TsaE is a bacterial protein that helps make the tRNA modification threonylcarbamoyladenosine, and the target here came from Sphingomonadales. Its binding site combined exposed loops, a largely hydrophobic strand surface and acidic helices.

Target sequence: MWLADEAATENAGRLLSKVIATGDVVALSGPLGAGKTGFARGLIEGLGFEGEVPSPSFGLVIPYAFPDVRVPVWHIDLYRLDEMAEVDELGLDDAREDNALVIEWAERMGSQLWEDALLIDLAVEGTGRRLTARVPPSWKGRWPIL

Starting minibinder, 79 residues: SRVRRKMASIARFFARFVRRFLREFLGLELDTSGKTFDELVAIARAALAKLPPEDEAVREGVNTVTPFVKQWQYLRSLQ

All structures and effects on binding described here came from computational prediction, not from experiment.

At the start, binder helix 1 set R5, K6, R16 and R20 against target acids, F13 against target V61 and L90, and F17, E24 and F25 against the target loop at F58 and G59. From helix 3, binder P67 and F68 rested on target P63, and binder R59 paired with target E52. Each round altered the template, the best design so far, and was compared with it.

In the first round, variant F17->I/N63->S behaved in the prediction as a binder equivalent to the template. Isoleucine touched target G59 as the phenylalanine had. Binder N63 had only grazed target P54 and I62, so serine, with no lasting contact, gave up little. The starting design remained the template.

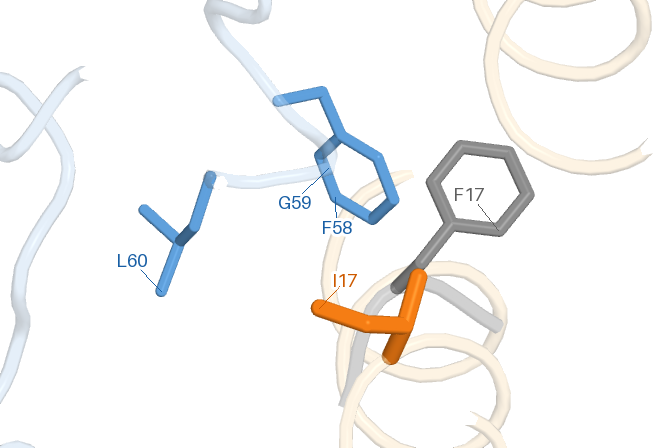
Binder change F17->I, with the old side chain gray, the new one orange and target F58, G59 and L60 blue. The close-ups each come from a single predicted structure, whose polar contacts are dashed; the text goes by what most predictions agree on, which may be fewer bonds.

K6->R/Q71->T against the template, in predicted binding: a large advantage to the variant. Arginine kept the salt bridge to target D98, reached target W74 and hydrogen-bonded to the backbone of D94. Binder Q71 had hardly engaged the target, whereas the compact threonine sat on target P63 and A65 and hydrogen-bonded to the P63 backbone. Either change could have supplied the gain, and both entered the template.

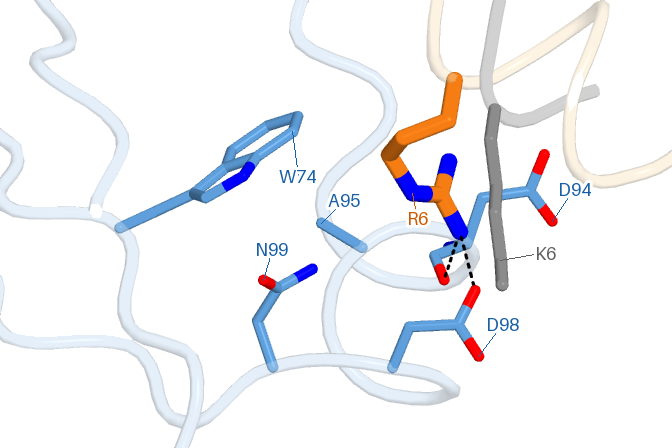
Binder change K6->R near target W74, D94 and D98.

S9->N/K70->L appeared to have no effect on modelled binding. Binder position 9 stayed peripheral, brushing target D94 instead of W74. Leucine at 70 replaced a salt bridge to target D68 with simple packing. Exposed ion pairs often contribute little because water competes for both charges, which may have applied here. Neither change was kept.

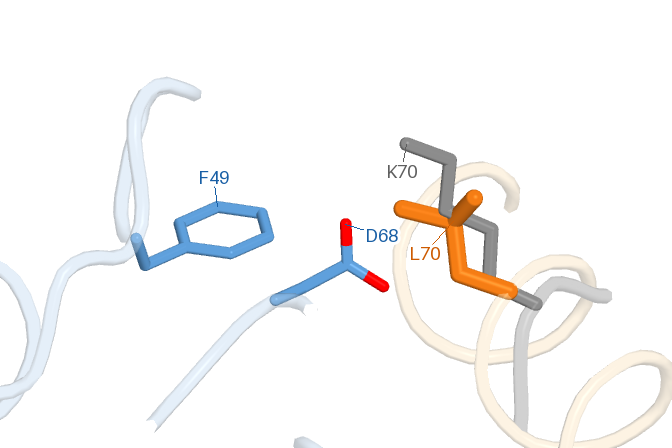
Binder change K70->L with target F49 and D68.

The F17->I/R59->K variant was predicted to lose a great deal of affinity. In this template, binder F17 lay against target F58, while isoleucine met G59 instead. Lysine at 59 kept the positive charge but lost arginine's packing and salt bridge with target E52. Either loss could have mattered, and the template stood.

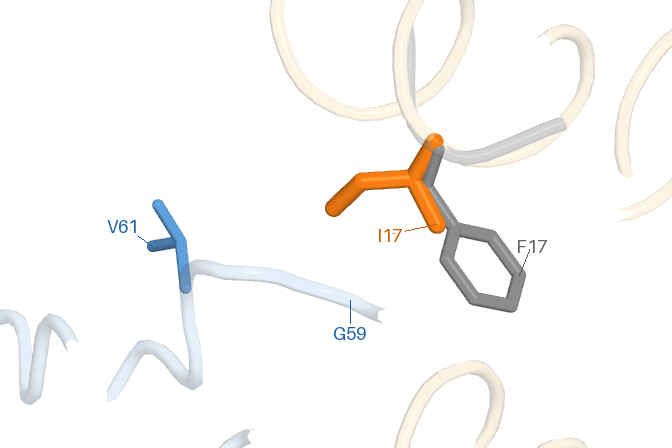
Binder change F17->I near target G59 and V61, with the old binder laid onto the new pose.

When F13->L/F25->M was introduced, computed binding improved. Leucine occupied the same hydrophobic patch of target V61, W74 and L90, and methionine still lay on target F58. Elsewhere, binder R16 and E24 gained salt bridges to target E89 and R80, respectively, and binder A57 reached target F58. Less bulky, more flexible side chains may have let the helices settle better. Both changes were carried forward.

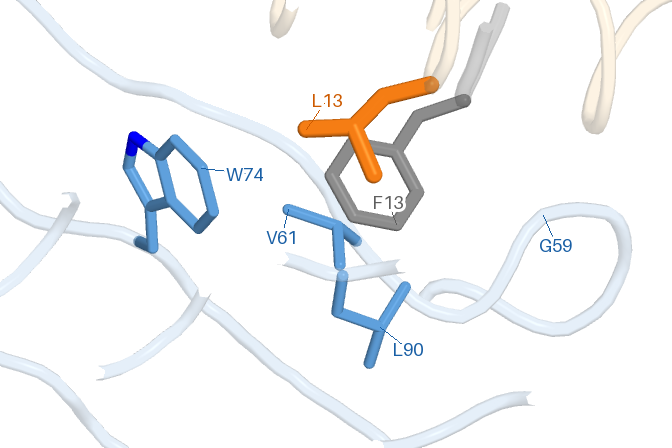
Binder change F13->L among target V61, W74 and L90.

Variant R5->G/Y74->F was modelled as a binder on a par with the template. Glycine gave up a salt bridge to target D94, while phenylalanine preserved the tyrosine's packing on target A65 and F66. Neither that bridge nor the hydroxyl seemed essential, and the template was retained.

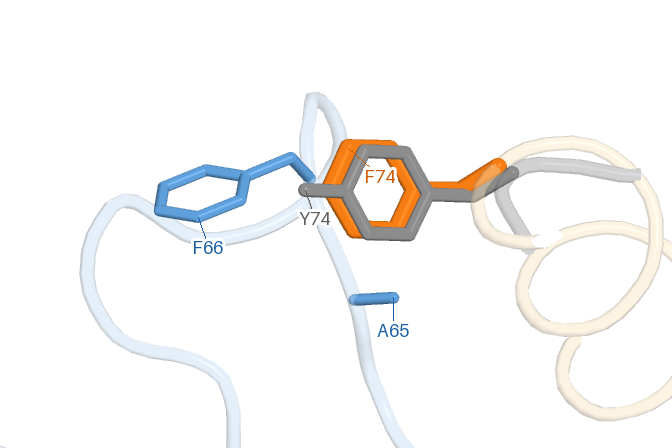
Binder change Y74->F beside target A65 and F66.

I10->Y/E24->G against the template, in predicted binding: a large advantage to the template. Tyrosine kept the contact with target P63 and added packing and a hydrogen bond with target W74. Glycine, however, erased binder E24's contact with target F58 and its salt bridge to R80. That loss, glycine's poor helix propensity or crowding by the tyrosine could each have been responsible.

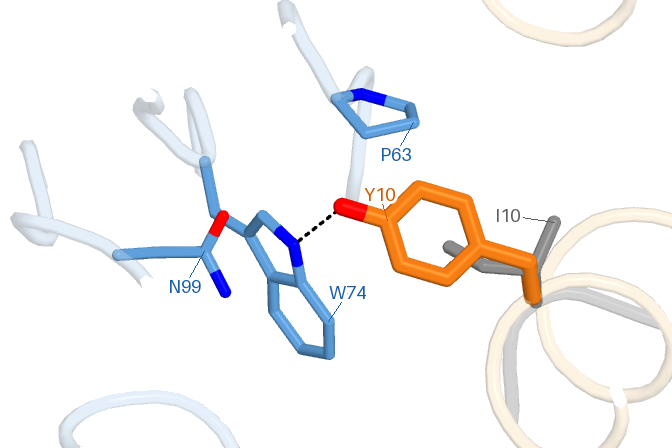
Binder change I10->Y near target P63, W74 and N99.

R16->K/F68->Y appeared to leave computed binding unchanged. Lysine held the salt bridge to target E86 but not the one to E89. Tyrosine stayed on target V61 and P63 and added a hydrogen bond to the V61 backbone. The effects may have been small or may have cancelled, and neither change was adopted.

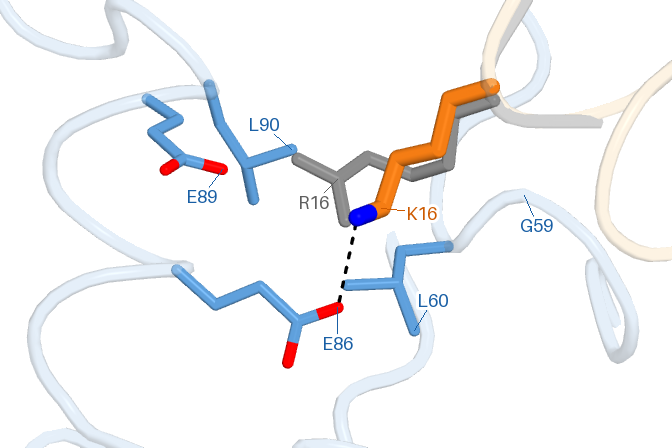
Binder change R16->K with target L60, E86 and E89.

The R2->P/R6->V variant was expected to lose affinity. Binder R2 had paired with target D98, and binder R6 had engaged target D94, E97 and D98. Proline made no stable contact and valine only skimmed D98. Removing both positive charges probably left this acidic patch poorly matched, and the variant was set aside.

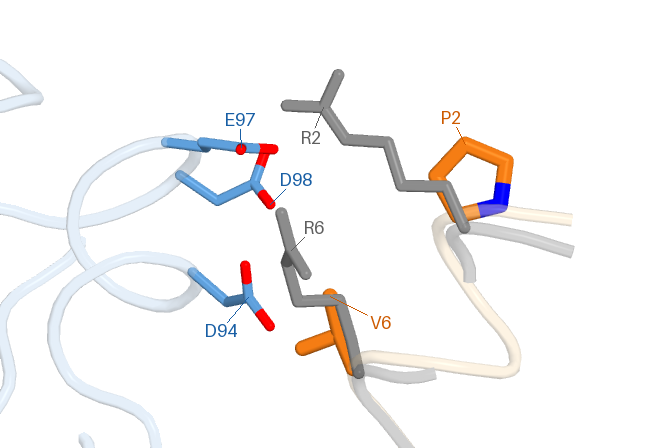
Binder changes R2->P/R6->V opposite target D94, E97 and D98.

With E60->D/K70->R introduced, predicted binding stayed about the same. Binder E60 had lain across target P54, S57 and F58 and hydrogen-bonded to S57, whereas the shorter aspartate reached only P54. Arginine at 70 maintained the salt bridge to target D68. The contacts did not explain why the losses cost so little. The template stayed in place.

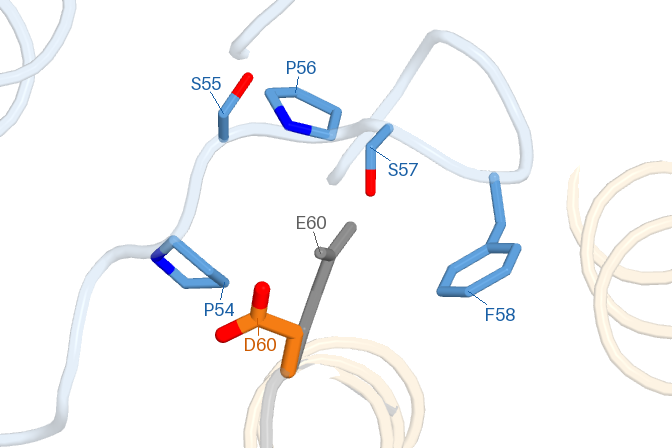
Binder change E60->D along the target loop from P54 to F58.

Variant F17->I/K70->E behaved in the prediction as a severely compromised binder. Isoleucine again met target G59 in place of F58, and glutamate put a negative charge near target D68, where lysine had formed a salt bridge. Both were plausible costs. F17->I had been tolerated in the starting design, but there the ring had no packing on target F58 to lose. The variant was dropped.

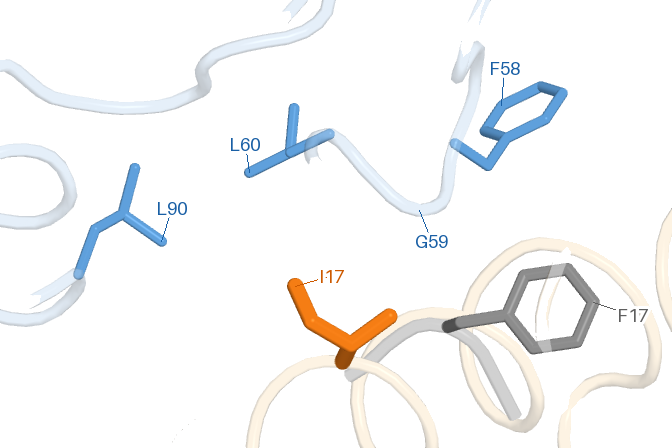
Binder change F17->I near target F58, G59, L60 and L90.

F21->V/Y74->Q against the template, in modelled binding: advantage to the template. Valine still touched target F58, though it had less surface to offer than phenylalanine. Glutamine kept the contact with target F66 but let go of A65, and binder E24 lost its bridge to target R80. Poorer hydrophobic coverage at either position was a reasonable explanation.

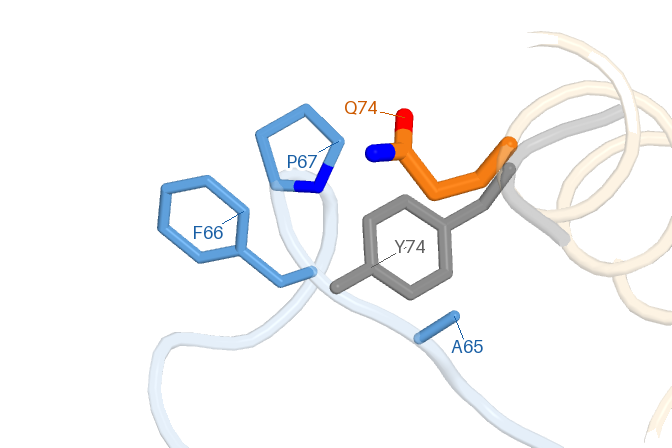
Binder change Y74->Q beside target A65, F66 and P67.

K70->I/T71->I appeared to impair predicted binding. Isoleucine at 70 traded the salt bridge for packing on target P67 and D68, and isoleucine at 71 added target Y64 to P63 and A65. Meanwhile, binder R6 lost its bonds to target D94 and D98, and binder L13 left target L90. Since leucine had been tolerated at 70, extra bulk at 71 may have displaced the binder. Neither change was kept.

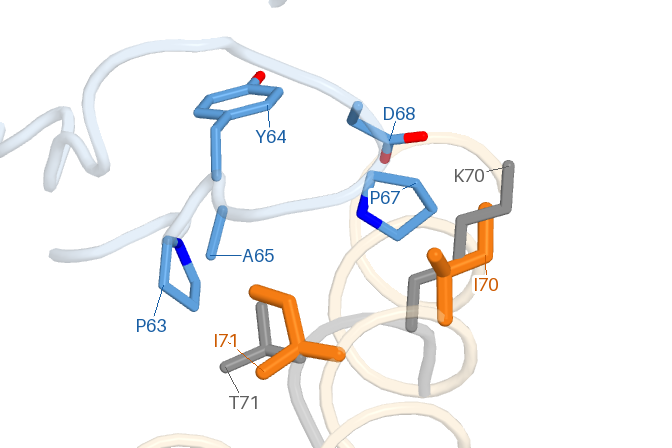
Binder changes K70->I/T71->I with target P63, Y64, A65, P67 and D68.

The R2->M/F17->L variant was computed to lose affinity. Methionine could not reproduce the salt bridge to target D98. Leucine touched target G59 as well as F58, but binder A57 came away from F58 and binder E60 no longer hydrogen-bonded to target S57. The ring at 17 may have helped seat this loop, although the lost charge could also have contributed. The template stood.

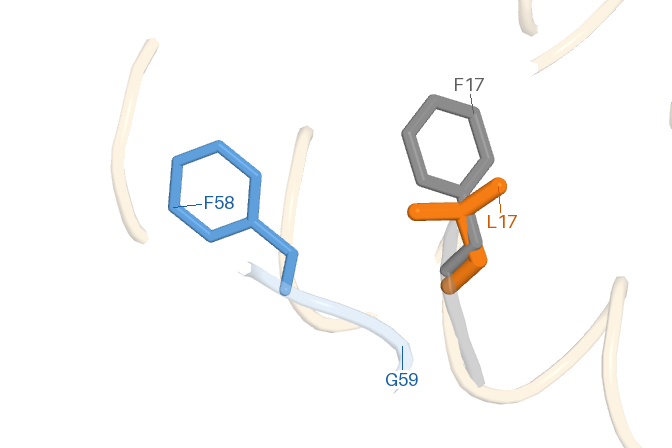
Binder change F17->L beside target F58 and G59.

When R20->V/K70->E was introduced, modelled binding held roughly steady. Valine remained on target F58 without arginine's salt bridge to D82, and glutamate again sat near the like charge of target D68. Tolerance of K70->E here pointed to F17->I as the likelier cause of the large loss when those two were paired. The template was unchanged.

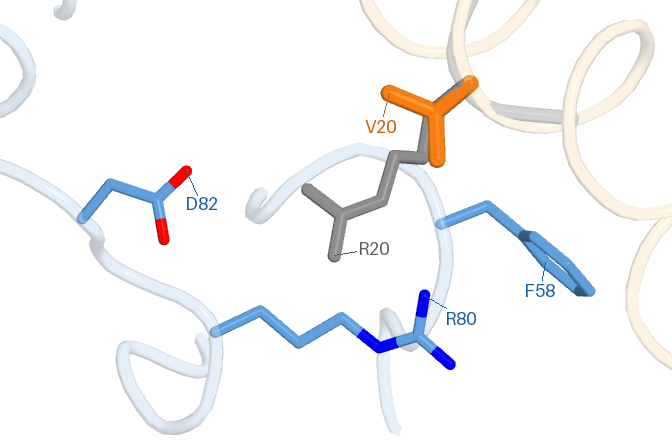
Binder change R20->V near target F58, R80 and D82.

Variant R6->Q/E60->D behaved as the template's equal in predicted binding. Of arginine's contacts, glutamine retained only packing on target D98, and aspartate again reached only target P54. Binder R2 gained a salt bridge to target E97, so a neighbouring charge may have compensated. Neither change went forward.

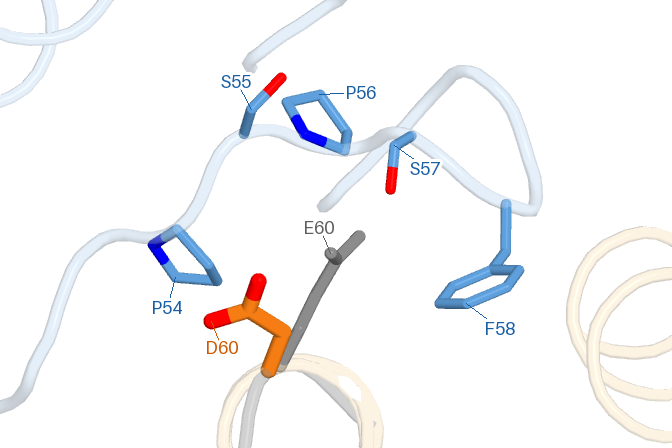
Binder change E60->D with target P54, S57 and F58.

E24->Q/Y74->F against the template, in computed binding: a tie. Glutamine lost the salt bridge to target R80 but stayed on F58, and phenylalanine again covered target A65 and F66. The charge at binder position 24 thus seemed dispensable, making its removal an unlikely sole cause of the earlier loss with glycine. The template was kept.

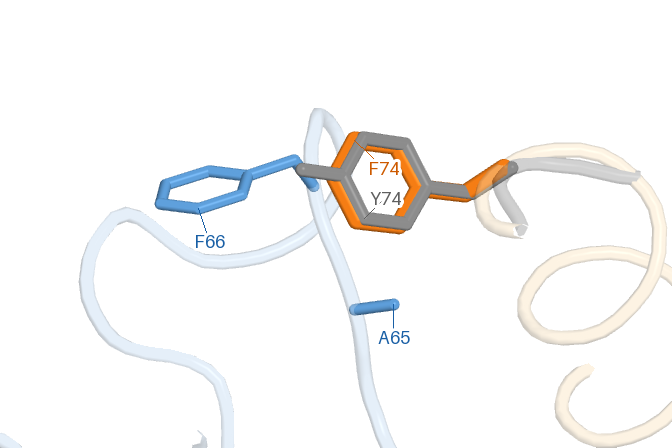
Binder change Y74->F next to target A65 and F66.

R6->H/F68->I appeared to weaken predicted binding. Histidine, shorter than arginine and mostly uncharged, merely brushed target D98 and N99. Isoleucine held target P63 but lost V61. Given that glutamine had been tolerated at 6, the missing ring at 68 was a plausible cause, though it was not tested alone. The variant was discarded.

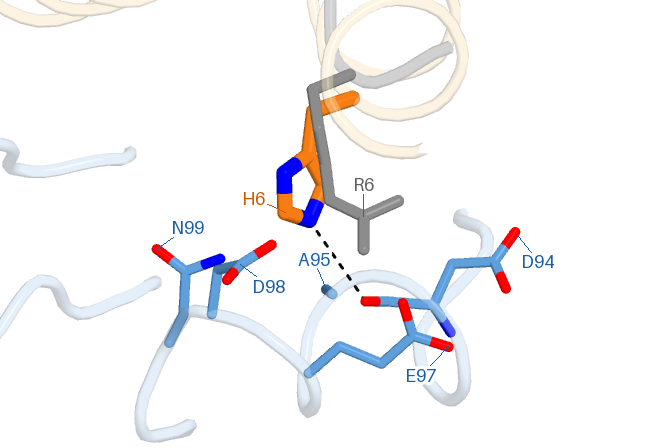
Binder change R6->H near target D94, E97, D98 and N99.

The R6->K/L13->M variant was expected to keep the affinity of the template. Lysine preserved the backbone hydrogen bond to target D94 and formed salt bridges with D94, E97 and D98. Methionine, like leucine, covered target V61, W74 and L90. Because lysine could return at 6 without evident cost, Q71->T may have supplied much of the gain in the second round. The template was not replaced.

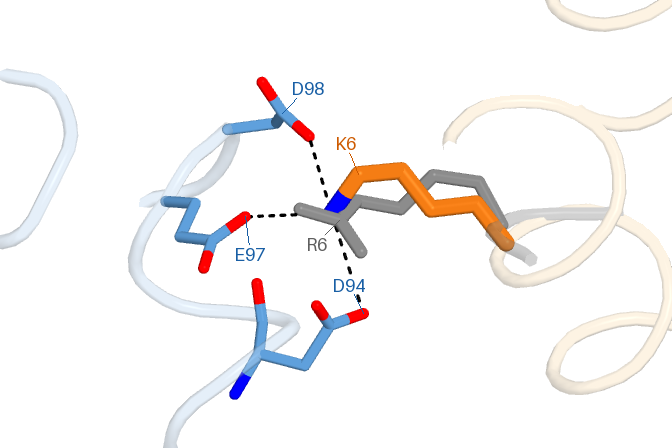
Binder change R6->K opposite target D94, E97 and D98.

The best design overall came from the fifth round and carried K6->R/F13->L/F25->M/Q71->T. Its predicted binding was far better than that of the starting design, and its interface was modelled with confidence.

Final sequence: SRVRRRMASIARLFARFVRRFLREMLGLELDTSGKTFDELVAIARAALAKLPPEDEAVREGVNTVTPFVKTWQYLRSLQ

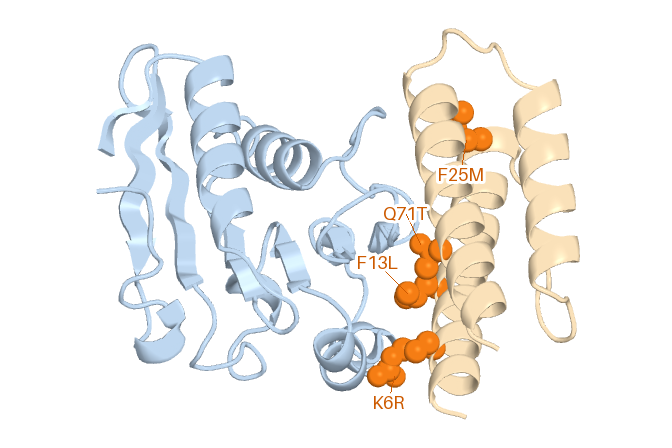
The final complex, with the target pale blue, the binder pale orange and side chains that differ from the start as orange spheres.

Taken together, the predictions favored a binder that surrounded target F58 with ample side chains, using F17, F21, M25 and the carbon portion of a glutamate or glutamine at 24. Over the target surface formed by V61, P63, W74 and L90, they favored binder isoleucine at 10, leucine or methionine at 13, an aromatic ring at 68 and a small threonine at 71. Tyrosine or phenylalanine at binder position 74 suited target A65 and F66. The target's acidic helices were matched by positive charge along binder helix 1, at 16 and around 2 and 6, although individual salt bridges there and at binder positions 20, 24 and 70 seemed expendable.

The changes to avoid, each seen only alongside another, were aliphatic replacements for the binder rings at 17, 21 and 68, glutamine at 74, glycine at 24 and added bulk at 10 or 71. Removing the charges at 2 and 6 together was also disfavored. Predicted binding seemed to depend more on side chains of the right size and shape than on any single ion pair.